The target was an OmpA family protein from Sphingomonas, possibly a single domain of it, and the binder was a nanobody of 122 residues.

Target sequence: MLTSFLALLASAQAAAPPAPMMIFFDSGGREIRREWEPVLDEAAKTAAGGTRLRITGHSDRPGSAAVNRRFALGRAQVVADALVARGVPRAALTVVSEGEDNPFVPTADGVREIQNRRVDILPE

Starting nanobody: EVQLQASGGGLVQAGGSLRLSCAASGSIDKIIFMAWYRQSPGKERELVAKSFFGKTDYADSVKGRFTISNDAAKNTVDLQMNSLKPEDTAVYYCNAIFTVTIGGRLFTAIVWGQGTQVTVSS

In silico complex, binder last:
């Protein structure tokens, strides 16, 4: 059966990067709301198949860029800890922060934006 | 795939009312966030009203005049706009964050609707 080669051709045509799984946060918060647990379960299933995960923290713009980089890292770390609690080896996780850089919705400085308060979980 | 379709814009006199509707089509598991943004010429897009995990919030400029609501049975998010002012003139965009299952796998998605023009004349 050559169906796997046809799937490769289809994926080459799509050329788009994999869509990240995303978790969004309250203003000033690092707590993962329970409604995101299905996303964490899905990420853990992906990692159980041997896939590494890149966990990238993001923030909106209230606060300084330096504070926001550290805060976004803290969000990514909380997500990583939740995946480890689900059985994902920490060695399978890369935890990074982009702070307020690469916003999903560009805003003026100091502006709250929920879509920028997120952690992306992307297979590597 | 899920699409958002915004409707209900138009021309209205100051003091009047409009109801915007944002209909979601397609198969979605759960809607987490719904919002209305607006953009006037020469200005950045601004949040007008939002619902995040059921908690609503409004821009100061529309508080008391606009109401966001959702109907889970119809998969719509509506914006009731009362006591309209010329400064409310803008293109209004709906936006949602939701989860969707495709091929047995769960994804999160952010989707924007097409804009709908609201024009408030003096």
């Amino acid at each position: 059966m050559l169906t796997s080669f046809l799937a490769l051709l289809a994926s080459a045509q799509a050329a788009a990067p994999p869509a990240p799984m995303m978790i969004f946060f309250d203003s000033g918060g690092r707590e993962i709301r329970r409604e995101w647990e299905p996303v964490l379960d899905e990420a853990a299933k992906t990692a159980a198949g041997g896939t590494r995960l890149r966990i990238t923290g993001h923030s909106d713009r209230p606060g300084s860029a330096a504070v926001n980089r550290r805060f976004a890292l803290g969000r990514a770390q909380v997500v990583a800890d939740a995946l480890v609690a689900r059985g994902v080896p920490r060695a399978a996780l890369t935890v990074v922060s982009e702070g307020e850089d690469n916003p999903f919705v560009p805003t003026a400085d100091g502006v709250r934006e929920i879509q920028n308060r997120r952690v992306d979980i992307l297979p590597e | 795939e899920v699409q958002l379709q915004a409707s209900g814009g138009g021309l209205v006199q100051a003091g009047g009312s409009l109801r915007l509707s944002c209909a979601a089509s397609g198969s979605i598991d759960k809607i987490i966030f719904m919002a209305w943004y607006r953009q006037s010429p020469g200005k950045e897009r601004e949040l007008v009203a939002k619902s995040f995990f059921g908690k609503t919030d409004y821009a100061d400029s529309v508080k008391g005049r606009f109401t966001i609501s959702n109907d889970a049975a119809k998969n719509t998010v509506d914006l009731q706009m009362n006591s309209l002012k010329p400064e409310d003139t803008a293109v209004y965009y709906c936006n949602a964050i939701f989860t969707v299952t495709i091929g047995g796998r769960l994804f999160t998605a952010i989707v924007w609707g097409q804009g709908t023009q609201v024009t408030v004349s003096s």

The site combined a helical stretch from target Glu35 to Thr46, a strand bearing Met22 and Phe24, and a patch around Glu113, Ile114 and Gln115. Residues are numbered sequentially along each chain, without an antibody numbering scheme. All structures and substitution effects were inferred from computer models, not measured. Each round modified the incumbent, the best design so far, and was compared with it.

## Round 1: Asn95Glu and Gly104Ile

In the binder's CDR3, Asn95 hydrogen-bonded to target Gln115, while Gly104 grazed target Glu42 and Lys45. With Asn95Glu and Gly104Ile, the design ranked lower and was dropped. It could not be placed reliably on the target. A longer, charged side chain may have suited Gln115 poorly, but the added bulk at 104 could also have been responsible.

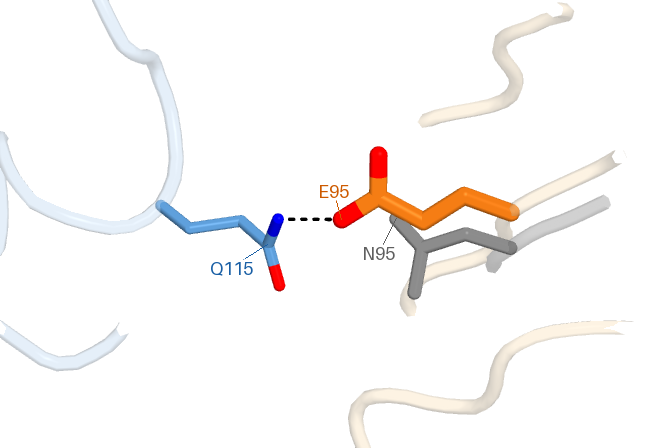
Asn95Glu beside target Gln115, with the old side chain in gray, the new one in orange and the target in blue. Each close-up shows one of several predicted models, with close polar atoms joined by dashes; only those that persist from model to model count as bonds in the text.

## Round 2: Asn95Trp

Asn95Trp alone replaced the small amide bonded to target Gln115 with a large indole. Computed binding went down, and Asn95 stayed. Again no dependable binding geometry emerged. Both replacements tried here were larger than asparagine, suggesting that the position needed a compact polar group.

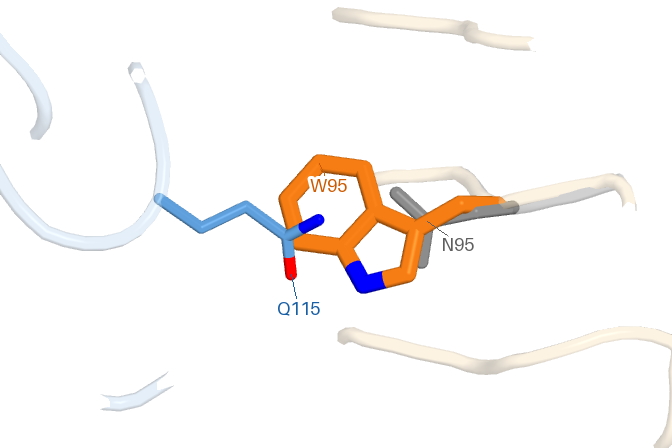
Asn95Trp near target Gln115, with the variant superimposed on the earlier pose.

## Round 3: Phe33Tyr and Phe107Gln

Phe33 in CDR1 rested against target Ile114, whereas Phe107 in CDR3 had no consistent partner. Phe33Tyr with Phe107Gln ranked higher and became the incumbent.

Tyr33 kept the Ile114 contact, and Gln107 brushed target Pro20. Elsewhere, binder Phe52 gained target Phe25, and binder Tyr37 lost its hydrogen bond to Gln115. Tyrosine preserved the ring while adding polarity, and glutamine removed an apparently idle hydrophobic group; either could have helped.

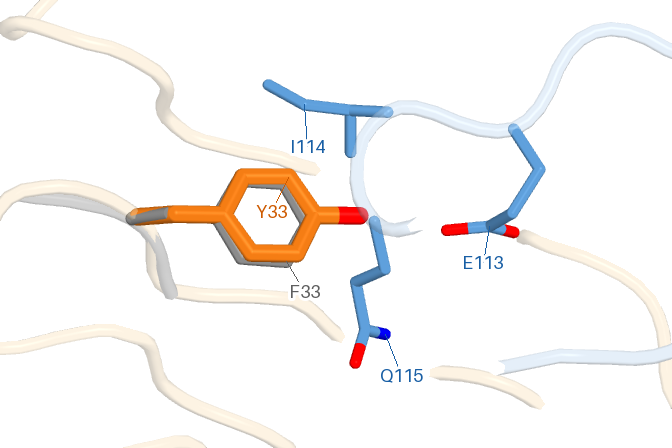
Phe33Tyr with target Glu113, Ile114 and Gln115.

## Round 4: Ile97Pro

Ile97Pro altered a CDR3 residue that lay against target Phe24. Predicted affinity fell sharply, and the incumbent stood. The variant had no well-defined pose. Proline restricts the backbone and lacks an amide hydrogen, so it may have distorted CDR3 as well as removing a good hydrophobic fit.

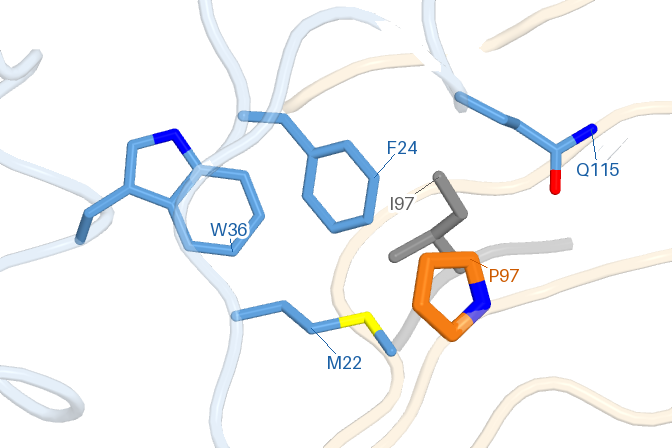
Ile97Pro among target Met22, Phe24, Trp36 and Gln115.

## Round 5: Thr99Leu

Thr99, also in CDR3, made only glancing contact with target Val39. Thr99Leu was predicted to stabilize the complex and was carried forward.

Leu99 reached target Trp36, probably because its longer, nonpolar side chain could cover an indole that threonine had missed. Binder Tyr33 also gained contact with target Gln115, and Tyr37 recovered its hydrogen bond to that residue.

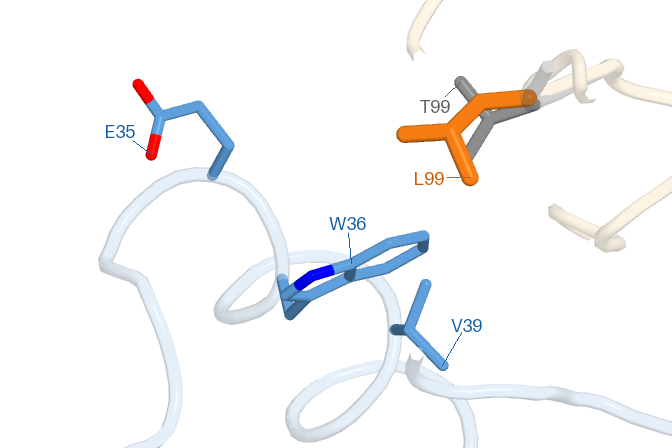
Thr99Leu with target Glu35, Trp36 and Val39.

## Round 6: Tyr33Phe and Phe53Leu

Tyr33 now touched target Ile114 and Gln115, and Phe53 in CDR2 spanned target Arg33, Glu35 and Trp36. The combination of Tyr33Phe and Phe53Leu ranked lower and was set aside.

Phe33 retained both partners, but Leu53 kept only Glu35, and binder Lys30 lost its contact with Glu35. New contacts from binder Ile97 and Arg105 evidently did not compensate. Losing the broad ring at 53 was a plausible cause, although the missing hydroxyl at 33 could have contributed.

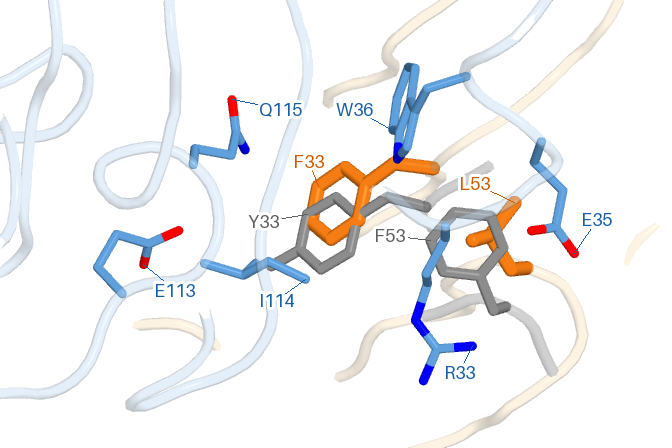
Tyr33Phe and Phe53Leu with target Arg33, Glu35, Trp36 and Glu113 to Gln115.

## Round 7: Tyr33Asn

Tyr33Asn exchanged the ring lying on target Ile114 and Gln115 for a short amide. The substitution was predicted to be damaging, so tyrosine remained. Asn33 only skimmed Ile114, which suggested that polarity could not replace the ring's reach and surface.

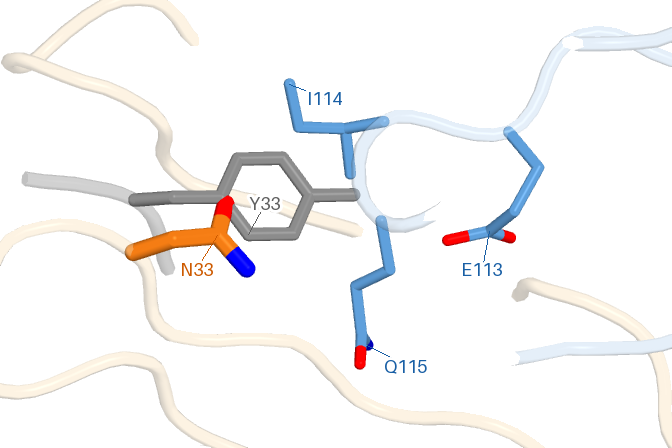
Tyr33Asn with target Glu113, Ile114 and Gln115.

## Round 8: Ile97Phe and Leu99Val

Ile97Phe enlarged the binder residue against target Phe24, and Leu99Val shortened the one against target Trp36. Computed binding dropped steeply, and both were discarded. The modelled orientation was too uncertain to assign contacts. Crowding at 97, a gap at 99, or both might have been responsible, even though both positions stayed hydrophobic.

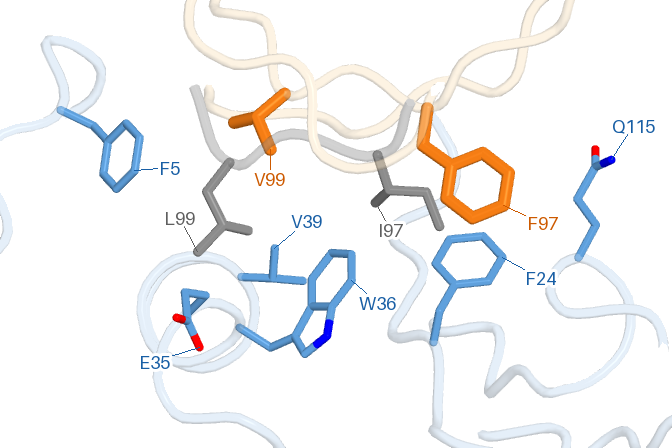
Ile97Phe and Leu99Val with target residues including Phe24, Trp36 and Val39.

## Round 9: Phe53Ala and Thr108Asn

Phe53 covered target Arg33, Glu35 and Trp36, while Thr108 in CDR3 leaned on target Met22 and hydrogen-bonded to its backbone. Together, Phe53Ala and Thr108Asn were predicted to destabilize the complex severely, leaving the incumbent in place.

No convincing pose was found. Alanine removed the ring and asparagine lacked threonine's methyl group, so two separate anchors may have weakened at once.

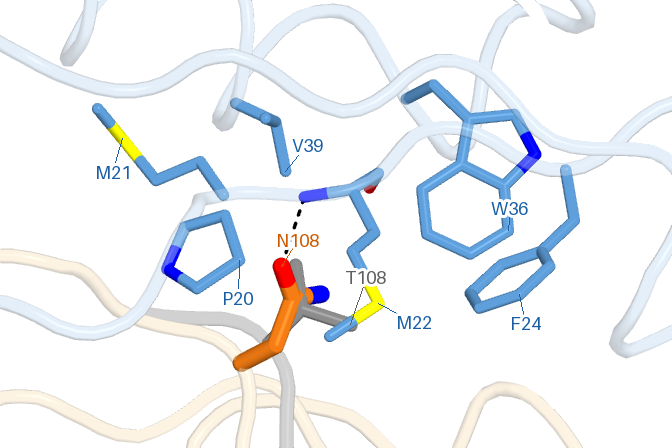
Thr108Asn with target Pro20, Met21, Met22, Phe24, Trp36 and Val39.

## Round 10: Phe52Leu and Ile110Ala

Phe52 in CDR2 contacted target Asp26 and Ile114, and Ile110 in CDR3 sat among target Met22, Phe24 and Phe104. With Phe52Leu and Ile110Ala, predicted affinity fell, and neither was kept.

Leu52 held only Ile114, Ala110 held only Phe104, and binder Lys30 lost target Glu35. The smaller side chains probably left the surface underfilled, though their separate costs were unknown.

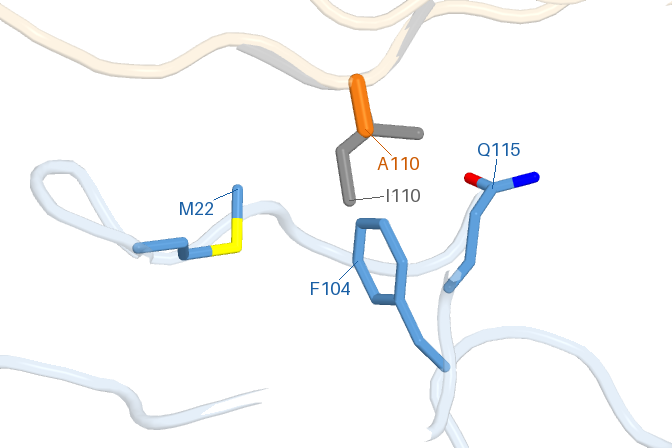
Ile110Ala with target Met22, Phe104 and Gln115, with the old binder superimposed on the new pose.

## Round 11: Phe52Ile and Phe53Leu

Phe52Ile and Phe53Leu made both CDR2 rings aliphatic, the first having touched target Asp26 and Ile114 and the second Arg33, Glu35 and Trp36. The variant ranked far lower and was rejected. Its placement was unreliable. As in rounds 6, 9 and 10, the result was consistent with a need for flat aromatic surfaces here, although neither ring was ever changed alone.

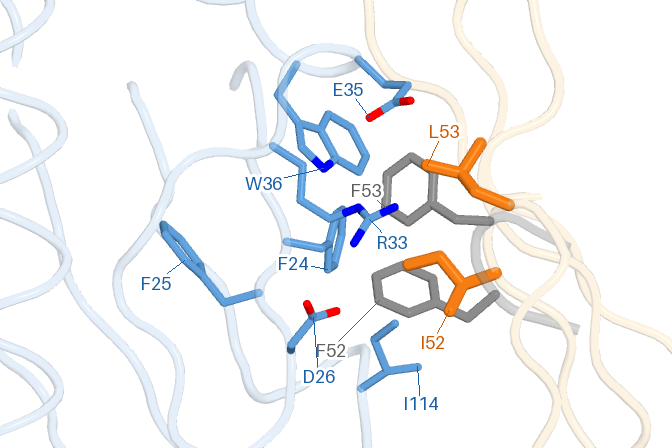
Phe52Ile and Phe53Leu with target residues including Phe25, Asp26, Arg33, Trp36 and Ile114.

## Round 12: Ile32Ala and Tyr33Pro

In CDR1, Ile32 met target Trp36, and Tyr33 met Ile114 and Gln115. Ile32Ala with Tyr33Pro was predicted to be highly damaging, and the incumbent was retained.

Ala32 had no stable contact, and Pro33 touched Trp36 instead of tyrosine's partners. Binder Phe52 gained target Arg33, while Tyr37 lost its bond to Gln115. This reshuffling suggested a shifted loop or binding orientation, on top of the lost bulk.

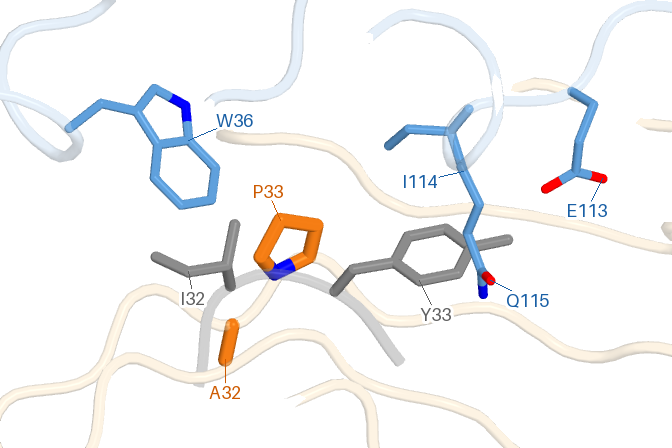
Ile32Ala and Tyr33Pro with target Trp36, Glu113, Ile114 and Gln115.

## Round 13: Leu106Val

Leu106 in CDR3 lay along the target helix at Pro38, Val39 and Glu42. Leu106Val raised predicted affinity, giving a new incumbent.

Val106 kept these partners and added a hydrogen bond from its backbone to Glu42, while binder Thr108 gained target Trp36. The shorter side chain probably let the loop settle closer to the helix.

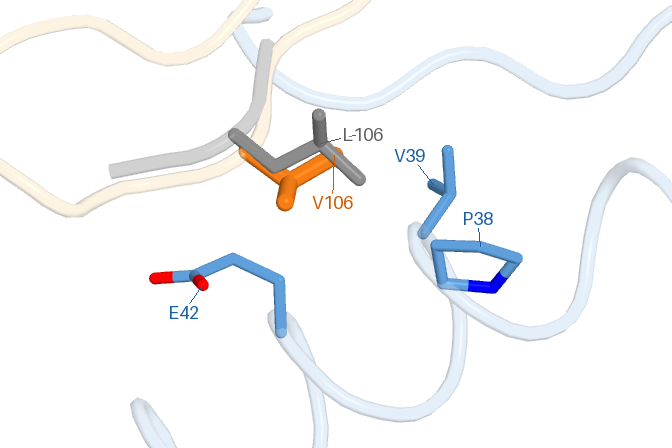
Leu106Val against target Pro38, Val39 and Glu42.

## Round 14: Lys55Ser and Val106Leu

Lys55Ser changed a CDR2 residue with no regular target contact, and Val106Leu restored leucine against target Pro38, Val39 and Glu42. Computed binding went down, so Lys55 and Val106 stayed.

Ser55 also lacked a partner, and Leu106 lost the backbone bond to Glu42. Binder Thr108 lost target Trp36 and a backbone hydrogen bond to Pro20, and Phe52 lost Phe25. Since round 13 had isolated position 106, leucine was the likelier cause.

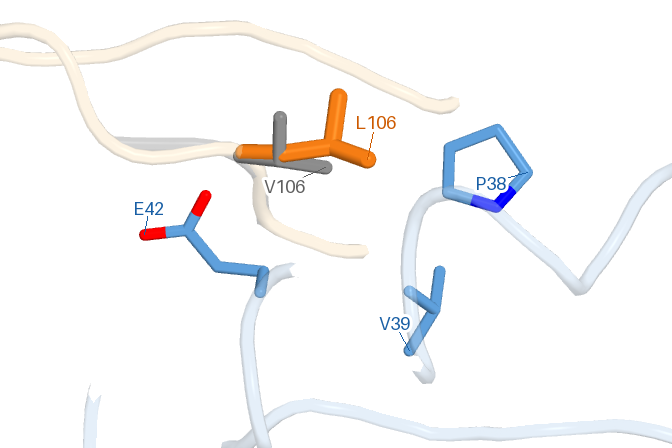
Val106Leu with target Pro38, Val39 and Glu42, with the old binder superimposed on the new pose.

## Round 15: Tyr33Phe and Leu99Met

Tyr33Phe removed the hydroxyl from the ring on target Ile114 and Gln115, and Leu99Met put a more flexible chain against target Trp36. This pair ranked lower and was not adopted.

Phe33 lost Gln115, and binder Trp112 lost target Val105, although Met99 kept Trp36 and added Pro38. Phe33 had retained Gln115 in round 6, so the contacts did not clearly identify the cause.

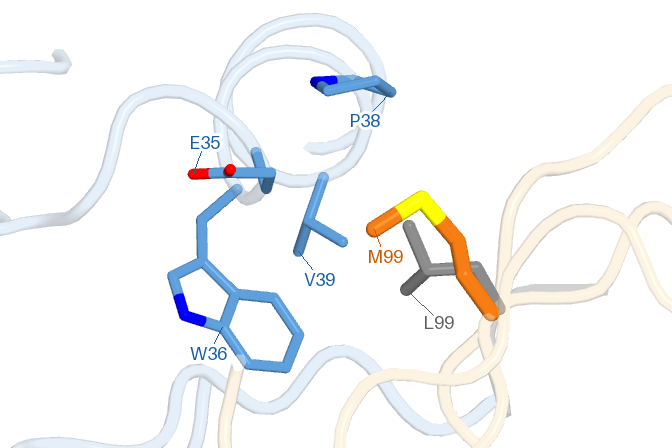
Leu99Met with target Glu35, Trp36, Pro38 and Val39.

## What the target wanted

The best design, from round 13, carried Phe33Tyr, Thr99Leu, Leu106Val and Phe107Gln. It ranked far higher than the start, and its predicted interface was of moderate confidence.

Final nanobody: EVQLQASGGGLVQAGGSLRLSCAASGSIDKIIYMAWYRQSPGKERELVAKSFFGKTDYADSVKGRFTISNDAAKNTVDLQMNSLKPEDTAVYYCNAIFLVTIGGRVQTAIVWGQGTQVTVSS

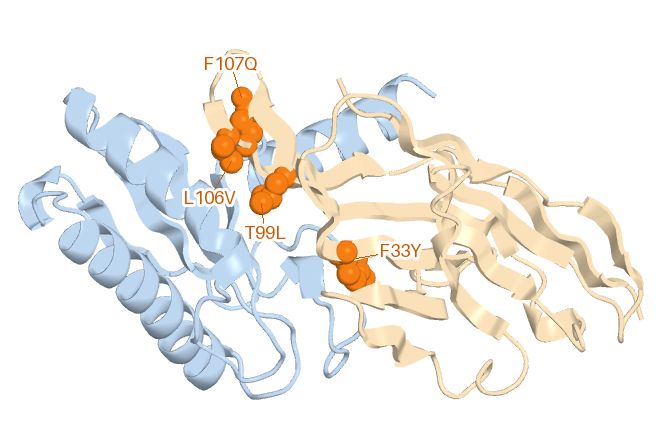
The final complex, with the target pale blue, the binder pale orange and the substituted side chains as orange spheres.

The predictions favored hydrophobic side chains of well-matched size. Binder Ile32, Phe53 and Leu99 surrounded target Trp36, Ile97 and Ile110 covered target Phe24, and the rings of Tyr33 and Phe52 met target Ile114. Compact Val106 suited the helix. Single substitutions supported the choices at 33, 95, 97, 99 and 106, while the other tested positions rested on paired changes.

Polar contacts completed the modelled interface. Binder Asn95 bonded to target Gln115, and Thr108 to the backbone at Pro20 and Met22. Binder Tyr37 bonded to Glu113 and Gln115, and Arg105 formed a salt bridge with Glu42, though neither was varied.

The predictions argued against larger residues at binder position 95, proline at 97, leucine at 106, and giving up the aromatic rings at 33, 52 and 53.